A binder for this site has to cover hydrophobic side chains while also accommodating the glutamates, arginines and exposed backbone among them, on a surface made of helices, strands and loops. The target is a GST N-terminal domain-containing protein from Alphaproteobacteria.

Target sequence: MTETPFAPVLFLKAGCPFCMKVRLFLLEAGQLDGVVLREFAPGTEEETEIRGLLGPVVETVTFPAAELTPGSFTTESDAIVAHFAARAGVEPAALPTYQSYLNGVFKNLGALYRENMDLKKRLPPA

Starting minibinder, 88 residues: MKYINKKKKPIKGKKKEIIKILEEALKESKELEKQGIKYIVTLEEYEGEPYAILLPVKNKINKILEKYLKERYPTYTLEEAIEILKKQ

Predicted structure:
């Protein structure tokens, strides 16, 4: 019988901007060392294993995902950030590196993604 | 079945309420065992509150989740979990 203290688990997809959002927040807030990371590259057996374990416990398997309290899983990055911010007594708006990512690279990727989707709608069928 | 509809959430609350839910599952468990379904139970305490995860296990279904839970938590049968909670 193992009696280790509970540690939250993060399930992270490589290349996902929302996963980087959570990881960067935790790093800057000094909370990353207290979390177990389960990270995978798309197309790997680790992806299959992680999706298989999450399927029974979340409505839709998306990333980031986390077990934040024993047996309680969530897939919303803002909820994950809010959980750790409250426990650390940290205001996310006060973290300059996190805010720089949100307002810079993260925002720009979102805009490019939306532009790509709009351009694809204008393409004729093959 | 009630447990299928609630498999996404842990059972939490006062110890008596958790025991009641586990005892109801125990009544159902004998019929489910005929179908090759057994329960495992995890028990954890977090911030002074007991948590229980009740997972029905079939050969192929939930095996990956079962492995995950066994790596993180002690697991018990329904009878064992009820006994442990009553002794606390």
């Amino acid at each position: 019988m193992t009696e280790t203290p509970f540690a939250p688990v993060l399930f992270l997809k490589a290349g996902c901007p929302f996963c980087m959002k959570v990881r960067l927040f935790l790093l800057e807030a000094g909370q990353l060392d207290g979390v177990v990371l389960r990270e995978f590259a798309p197309g790997t057996e680790e992806e299959t294993e992680i999706r298989g374990l999450l399927g029974p416990v979340v409505e839709t398997v998306t990333f980031p995902a986390a077990e934040l309290t024993p047996g309680s899983f969530t897939t919303e990055s803002d909820a994950i950030v809010a959980h750790f911010a409250a426990r650390a007594g940290v205001e996310p708006a006060a973290l300059p590196t996190y805010q720089s990512y949100l307002n810079g690279v993260f925002k720009n990727l979102g805009a490019l993604y939306r532009e790509n989707m709009d351009l694809k709608k204008r393409l004729p069928p093959a | 079945m009630k447990y299928i509809n609630k498999k996404k959430k842990p059972i939490k609350g006062k110890k008596k309420e958790i025991i009641k839910i586990l005892e109801e599952a125990l009544k159902e468990s004998k019929e489910l065992e005929k179908q090759g379904i057994k329960y495992i139970v995890t028990l954890e305490e977090y911030e002074g509150e007991p948590y229980a995860i009740l997972l029905p296990v079939k050969n192929k279904i939930n095996k990956i989740l079962e492995k995950y839970l066994k790596e993180r938590y002690p697991t018990y049968t329904l009878e064992e979990a009820i006994e442990i909670l009553k002794k606390q």

All structures here are predicted, and each effect comes from comparing computed interfaces, with nothing measured.

At the start, the binder's second helix lays Ile64, Leu65 and Tyr68 across a target surface that includes Phe11, Leu53, Val57 and Phe73. The binder's strands meet the target loop around Pro70, and an early binder loop reaches target Val58 and Gly71. Each mutant is made from the working design, the best so far, and compared with it.

L65D with Y68F is expected to reduce affinity greatly. Binder Leu65 originally rests on target Pro56 and Val57, while binder Tyr68 hydrogen-bonds to target Glu67. The mutant cannot be placed reliably, so its contacts are unknown. A carboxylate in a nonpolar spot and a missing hydroxyl are both plausible costs.

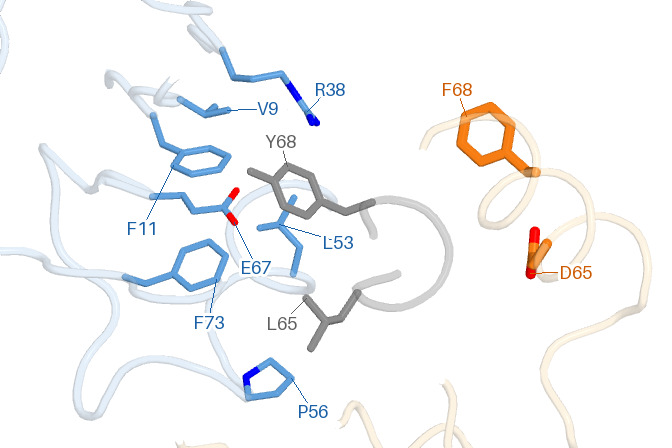
L65D and Y68F laid onto the earlier pose, with old side chains gray, new ones orange, and target residues including Phe11, Pro56 and Glu67 blue. Here and below, any dashes link polar atoms that lie close in one sampled model; the text goes by what most predictions agree on, which may be fewer bonds.

K7F with K8N leaves predicted affinity about the same. In the binder loop, Phe7 lies against target Val57, Val58 and Glu59, while position 8 trades packing on target Val58 for a hydrogen bond to the backbone of Pro56. The rearrangement brings no net benefit and is not kept.

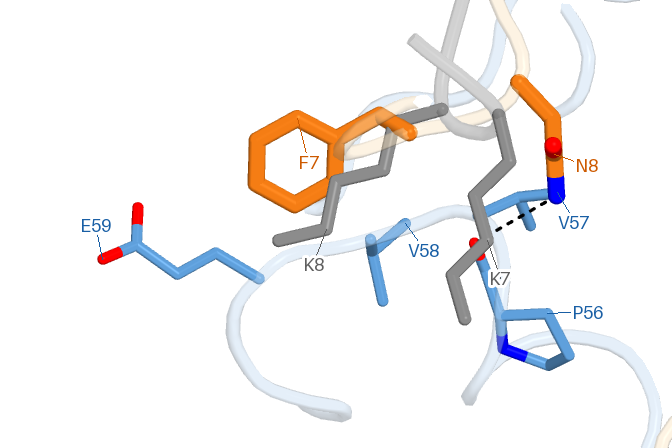
K7F and K8N beside target Pro56, Val57, Val58 and Glu59.

For Y68L with R72K, the predicted effect is strongly negative. Binder Tyr68 and Arg72 both engage target Glu67 beforehand, and the arginine also bonds to the backbone of target Ala7. No dependable pose emerges for the mutant. Leucine lacks the ring and hydroxyl, and lysine offers fewer hydrogen-bond donors than arginine, but this pair cannot separate those losses.

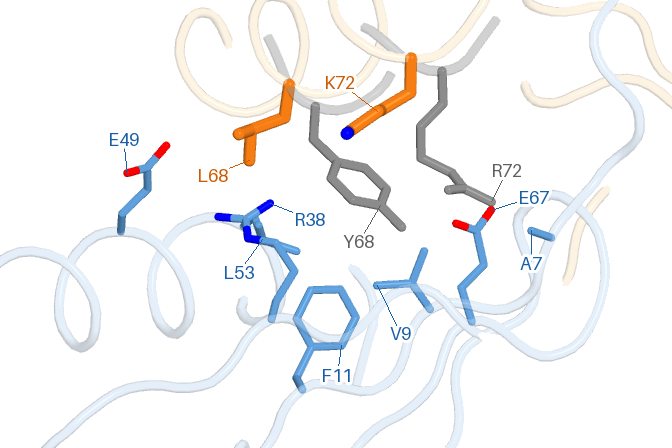
Y68L and R72K laid onto the earlier pose, near target Ala7, Phe11, Leu53 and Glu67.

E44G is expected to enhance affinity greatly, and it enters the working design. Glu44, in the binder's first strand, sits against target Pro70, whereas glycine only grazes target Thr4. The gain appears next door, where the backbone of binder Glu45 now hydrogen-bonds with Thr4, although its side chain comes near the like charge of target Glu3. Removing a side chain may let the target's N-terminal segment settle alongside the strand.

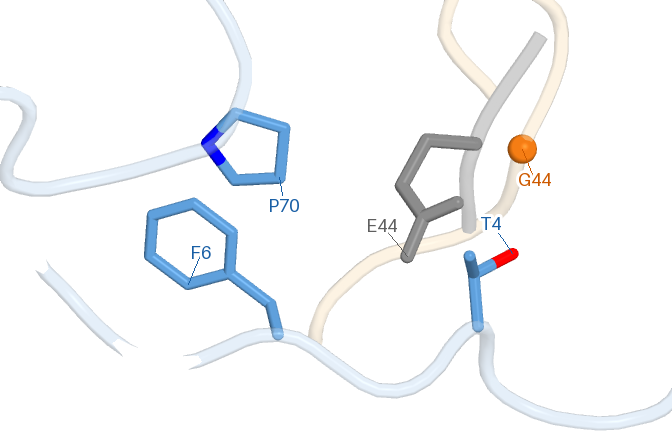
E44G with target Thr4, Phe6 and Pro70.

I64N has an essentially neutral predicted effect and is set aside. Asparagine covers the same target helix residues as isoleucine: Glu49, Gly52 and Leu53. Elsewhere, binder Glu45 loses both its bonds to target Thr4 and its unfavorable approach to Glu3, changes that might offset each other.

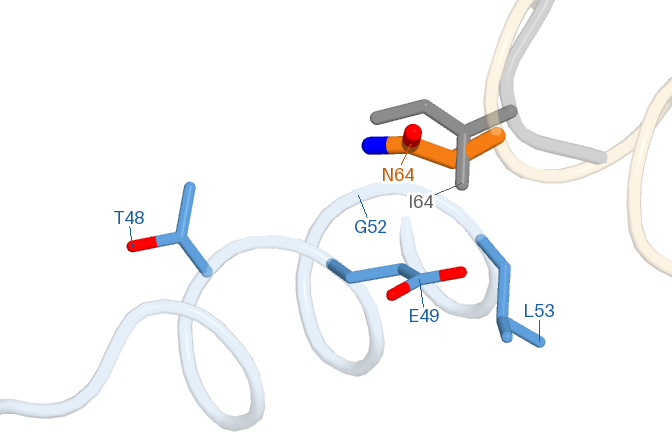
I64N against target Thr48, Glu49, Gly52 and Leu53.

Combining E45M with I64N has a positive predicted effect, and both are carried forward. Binder Met45 keeps the backbone bonds to target Thr4 and lies along Met1, Thr2 and Glu3. Binder position 64 keeps its partners, and Leu65 gains contact with target Leu53. Since I64N alone is neutral, E45M is the likely source of the gain, perhaps because it removes repulsion from target Glu3.

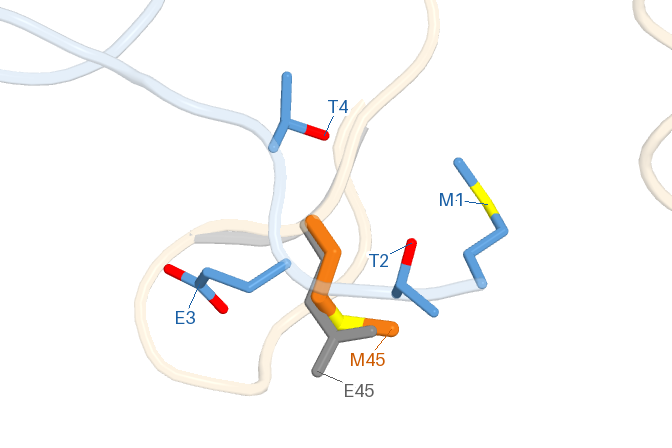
E45M alongside target Met1, Thr2, Glu3 and Thr4.

With N64K, expected affinity hardly moves, so Asn64 stays. The longer lysine reaches target Thr48 as well as the previous partners. Binder Lys7 gains a salt bridge to target Glu59, while binder Leu65 loses target Leu53. Position 64 seems to accept nonpolar, polar and positively charged side chains alike.

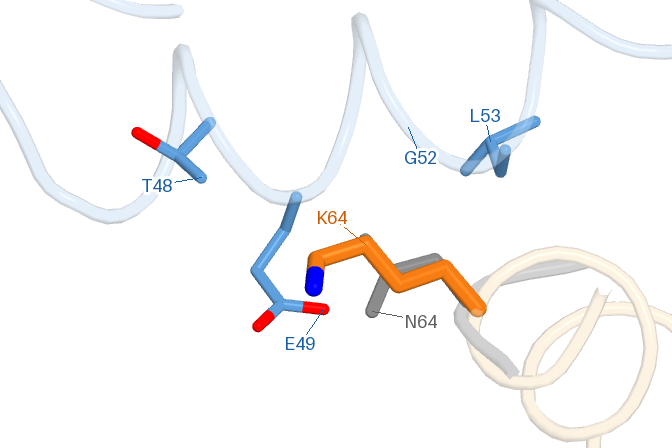
N64K against target Thr48, Glu49, Gly52 and Leu53.

N5V with Y51S is expected to reduce affinity sharply. Binder position 5 only skims the target in either form. Tyr51, in the binder's second strand, rests on target Pro70, and serine has no lasting contact. The backbone-to-backbone bond between binder Met45 and target Thr4 also disappears. Aromatic rings pack well on proline, making Y51S the likelier cause, though it is not tested alone.

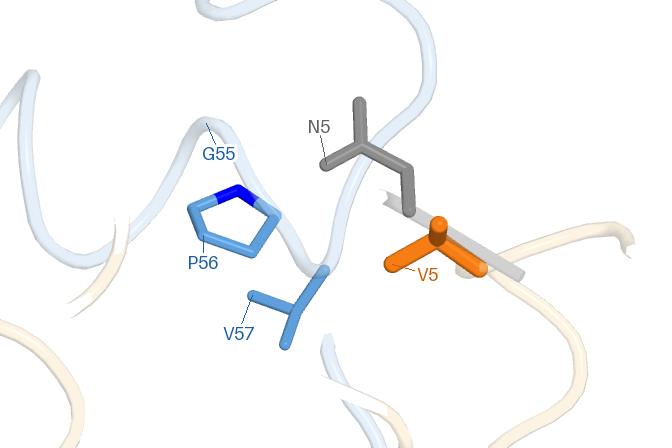
N5V near target Gly55, Pro56 and Val57.

I40V with E49M makes no appreciable difference to predicted affinity, and neither is kept. These binder strand positions have no persistent contact with the target before or after mutation, which fits the result.

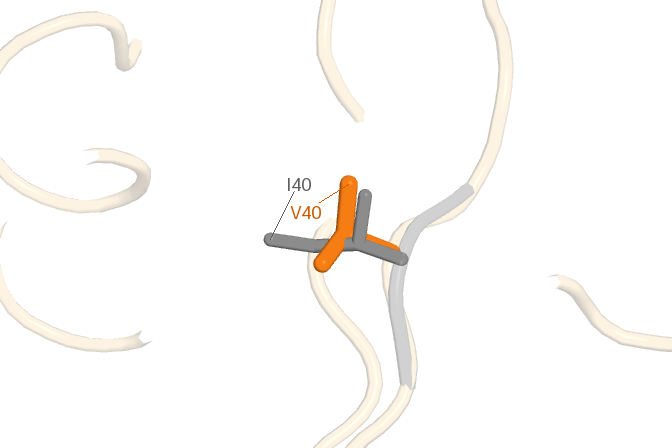
I40V, with no target residue close enough to draw.

The predicted effect of K7L with P10I is neutral, leaving the working design unchanged. Binder Leu7 merely brushes target Pro56, and binder Ile10 meets target Gly71 just as proline does. The added hydrophobic surface apparently finds little to cover.

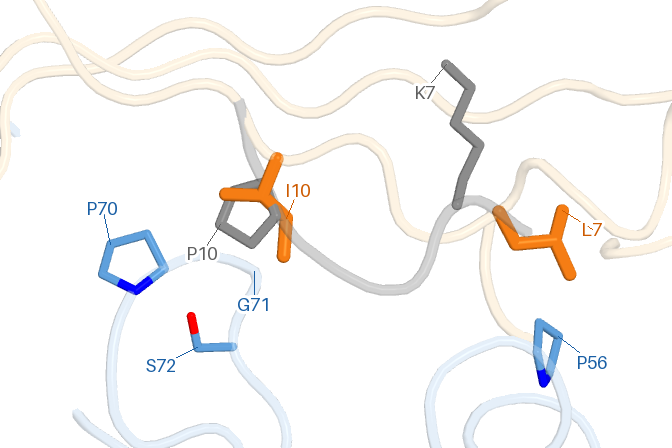
K7L and P10I near target Pro56, Pro70, Gly71 and Ser72.

K15R with Y39F is expected to enhance affinity, and both join the working design. Neither original residue holds a contact with the target. Afterwards Arg15, in the binder's first helix, just reaches target Met1, and binder Phe39 remains out of contact. A backbone hydrogen bond appears between binder Lys8 and target Pro56. It may help, but the mutated residues' own contacts do not explain the gain.

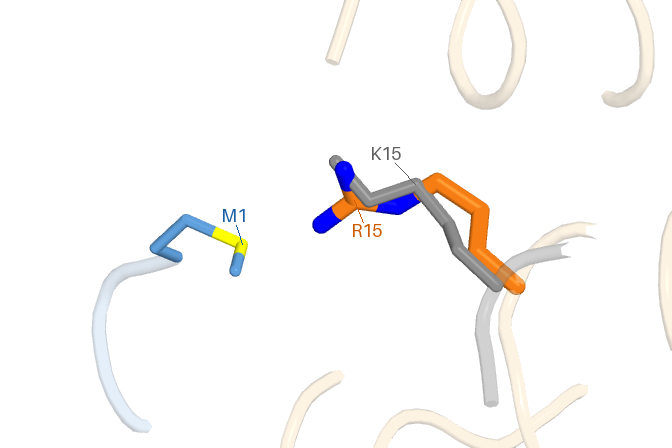
K15R near target Met1.

Pairing M45D with L65W gives a large negative predicted effect. Binder Asp45 loses methionine's hold on the target's N-terminal segment, and binder Glu47 and Gly48 lose their backbone bonds to target Glu3. On the binder helix, Trp65 keeps target Val57 but exchanges Leu53 and Pro56 for Phe73. Renewed repulsion from Glu3, an oversized ring at position 65, or both could be responsible.

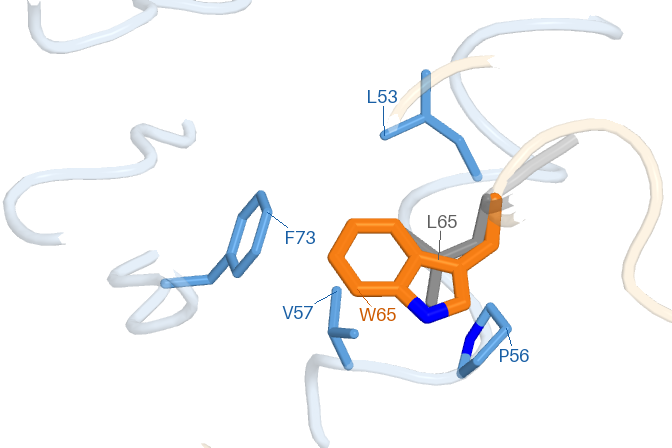
L65W among target Leu53, Pro56, Val57 and Phe73.

M45F with I53F yields about the same expected affinity and is not adopted. Binder Phe45 preserves the backbone bonds to target Thr4, and binder Phe53 sits on target Gly71 as isoleucine does. Both rings seem to be accommodated, despite some lost packing elsewhere on target Val57 and Pro70.

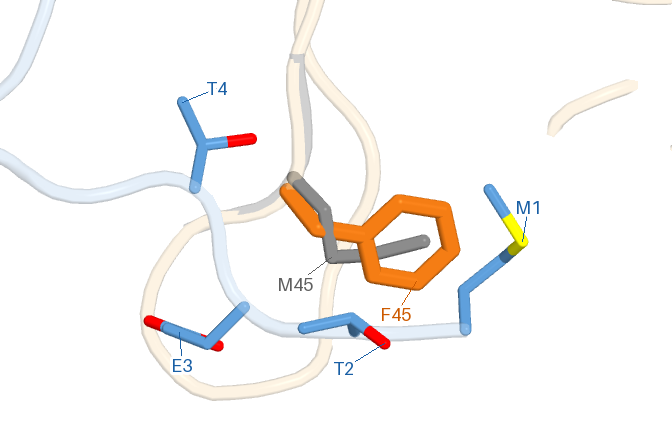
M45F alongside target Met1, Thr2, Glu3 and Thr4.

For P10V with Y68L, a large reduction in affinity is expected. Binder Val10 still meets target Gly71. Binder Leu68 retains target Leu53 and Phe73 but gives up tyrosine's contacts with Phe11 and Glu67, including the hydrogen bond. Binder Lys8 and Leu65 also lose their respective bond and packing to target Pro56. Every mutant replacing Tyr68 has fared much worse, which points to this tyrosine, although each carries a second mutation.

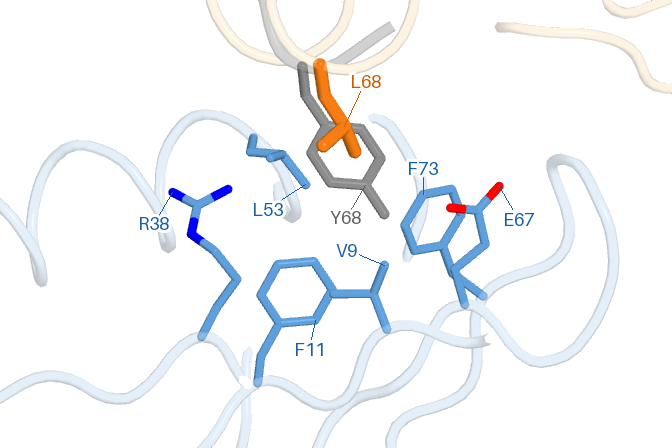
Y68L among target residues including Phe11, Leu53, Glu67 and Phe73.

The predicted effect of K7M with Y46S is negative. In the working design, binder Lys7 hydrogen-bonds to the backbone of target Gly55 and Val58. Methionine instead pairs its backbone with target Pro56, as binder Lys8 loses that bond. Binder Tyr46 spans target Phe6, Thr69 and Pro70, while serine keeps only Pro70. Either the lost aromatic cover or the altered loop bonding could account for the decline.

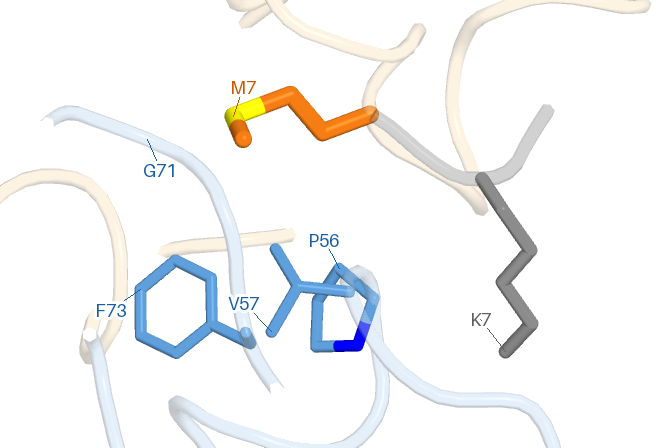
K7M, with the old binder laid onto the new pose, near target Pro56, Val57, Gly71 and Phe73.

M45K is expected to leave affinity much as it is, and Met45 remains. Lysine still lies on target Met1 and Thr2 and keeps the backbone bonds to Thr4. With methionine, phenylalanine and lysine all tolerated, avoiding a negative charge appears to matter more here than being hydrophobic.

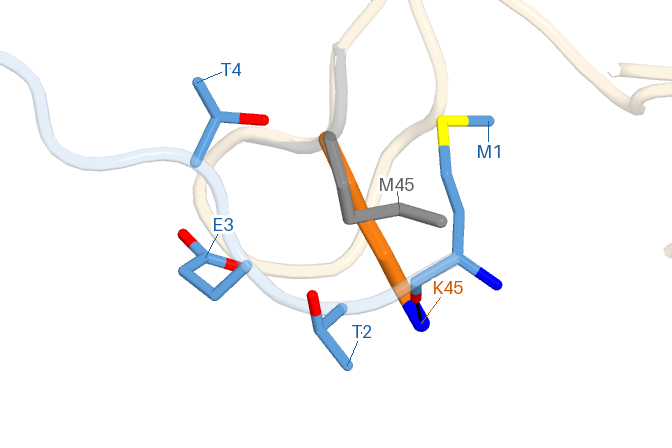
M45K alongside target Met1, Thr2, Glu3 and Thr4.

M45F with N64M brings no clear change in predicted affinity and is not retained. Binder Phe45 narrows its packing to target Met1 but holds the bonds to Thr4, and binder Met64 adds target Thr48 to its neighbors while losing asparagine's bond to the backbone of Glu49. Both positions again look permissive.

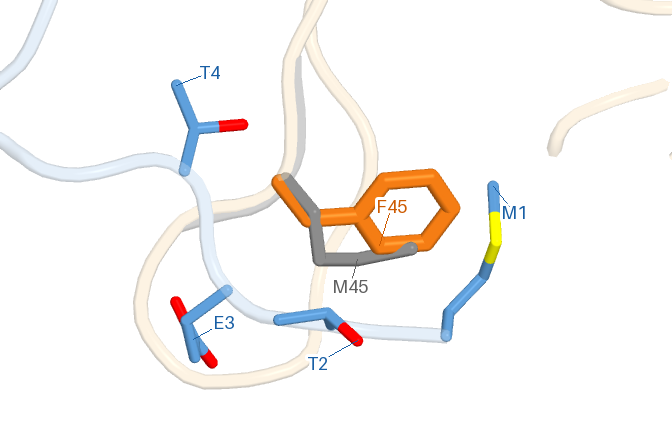
M45F next to target Met1 through Thr4.

R72V has a neutral predicted effect, so the working design keeps arginine. Valine gives up the salt bridge to target Glu67, the bond to Ala7 and the packing on Val9. Neighbors may compensate: binder Glu71 forms a salt bridge with target Arg38, and binder Tyr73 settles against target Glu67. That such a well-connected arginine is dispensable suggests Y68L is the main liability in the earlier pairing with R72K.

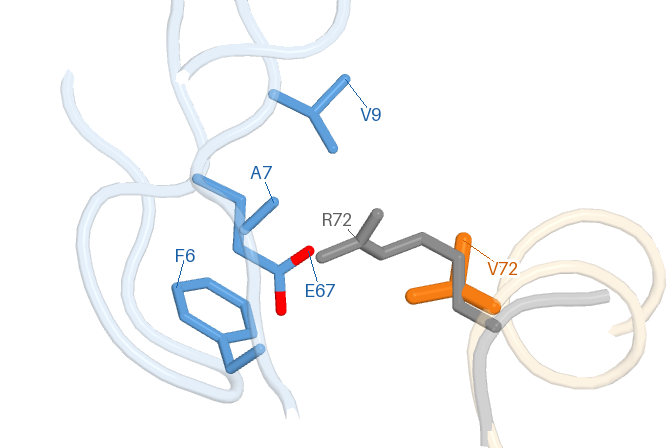
R72V near target Phe6, Ala7, Val9 and Glu67.

The best design overall carries K15R, Y39F, E44G, E45M and I64N. Its interface is modelled with confidence, and its predicted affinity is far above that of the start.

Final sequence: MKYINKKKKPIKGKRKEIIKILEEALKESKELEKQGIKFIVTLGMYEGEPYAILLPVKNKINKNLEKYLKERYPTYTLEEAIEILKKQ

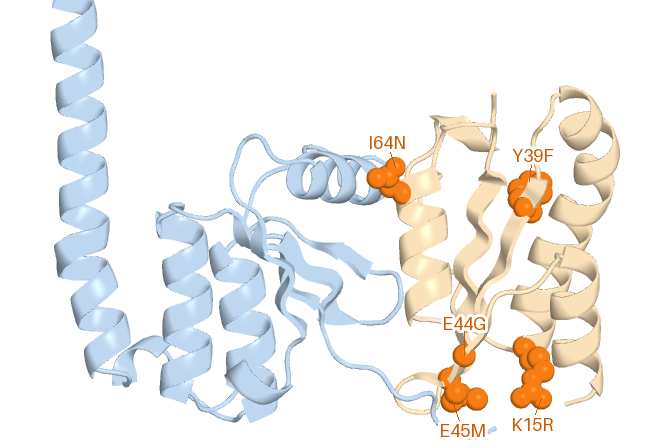
The whole final complex, with the target pale blue, the binder pale orange, and side chains that differ from the start as orange spheres.

The predictions favor a binder that matches this target's mixed chemistry. On the second helix, that means tyrosine at 68, whose ring covers target Phe11, Leu53 and Phe73 while it hydrogen-bonds to Glu67, and a moderately sized nonpolar residue such as leucine at 65. On the strands, they favor keeping the aromatic Tyr46 and Tyr51 against target Pro70. These preferences are inferred from paired mutations, so each position's share is uncertain.

The clearest single gain comes from glycine at binder position 44, which accompanies backbone pairing between position 45 and target Thr4. Position 45 then does best with a nonacidic side chain beside target Glu3. Binder Arg15 and Phe39 are favored together, for unclear reasons, while positions 64 and 72 allow latitude and extra hydrophobic bulk in the early loop brings no evident benefit. The changes to avoid, as modelled, are an acid at 45, aspartate or tryptophan at 65, serine in place of the rings at 46 and 51, and loss of the tyrosine at 68.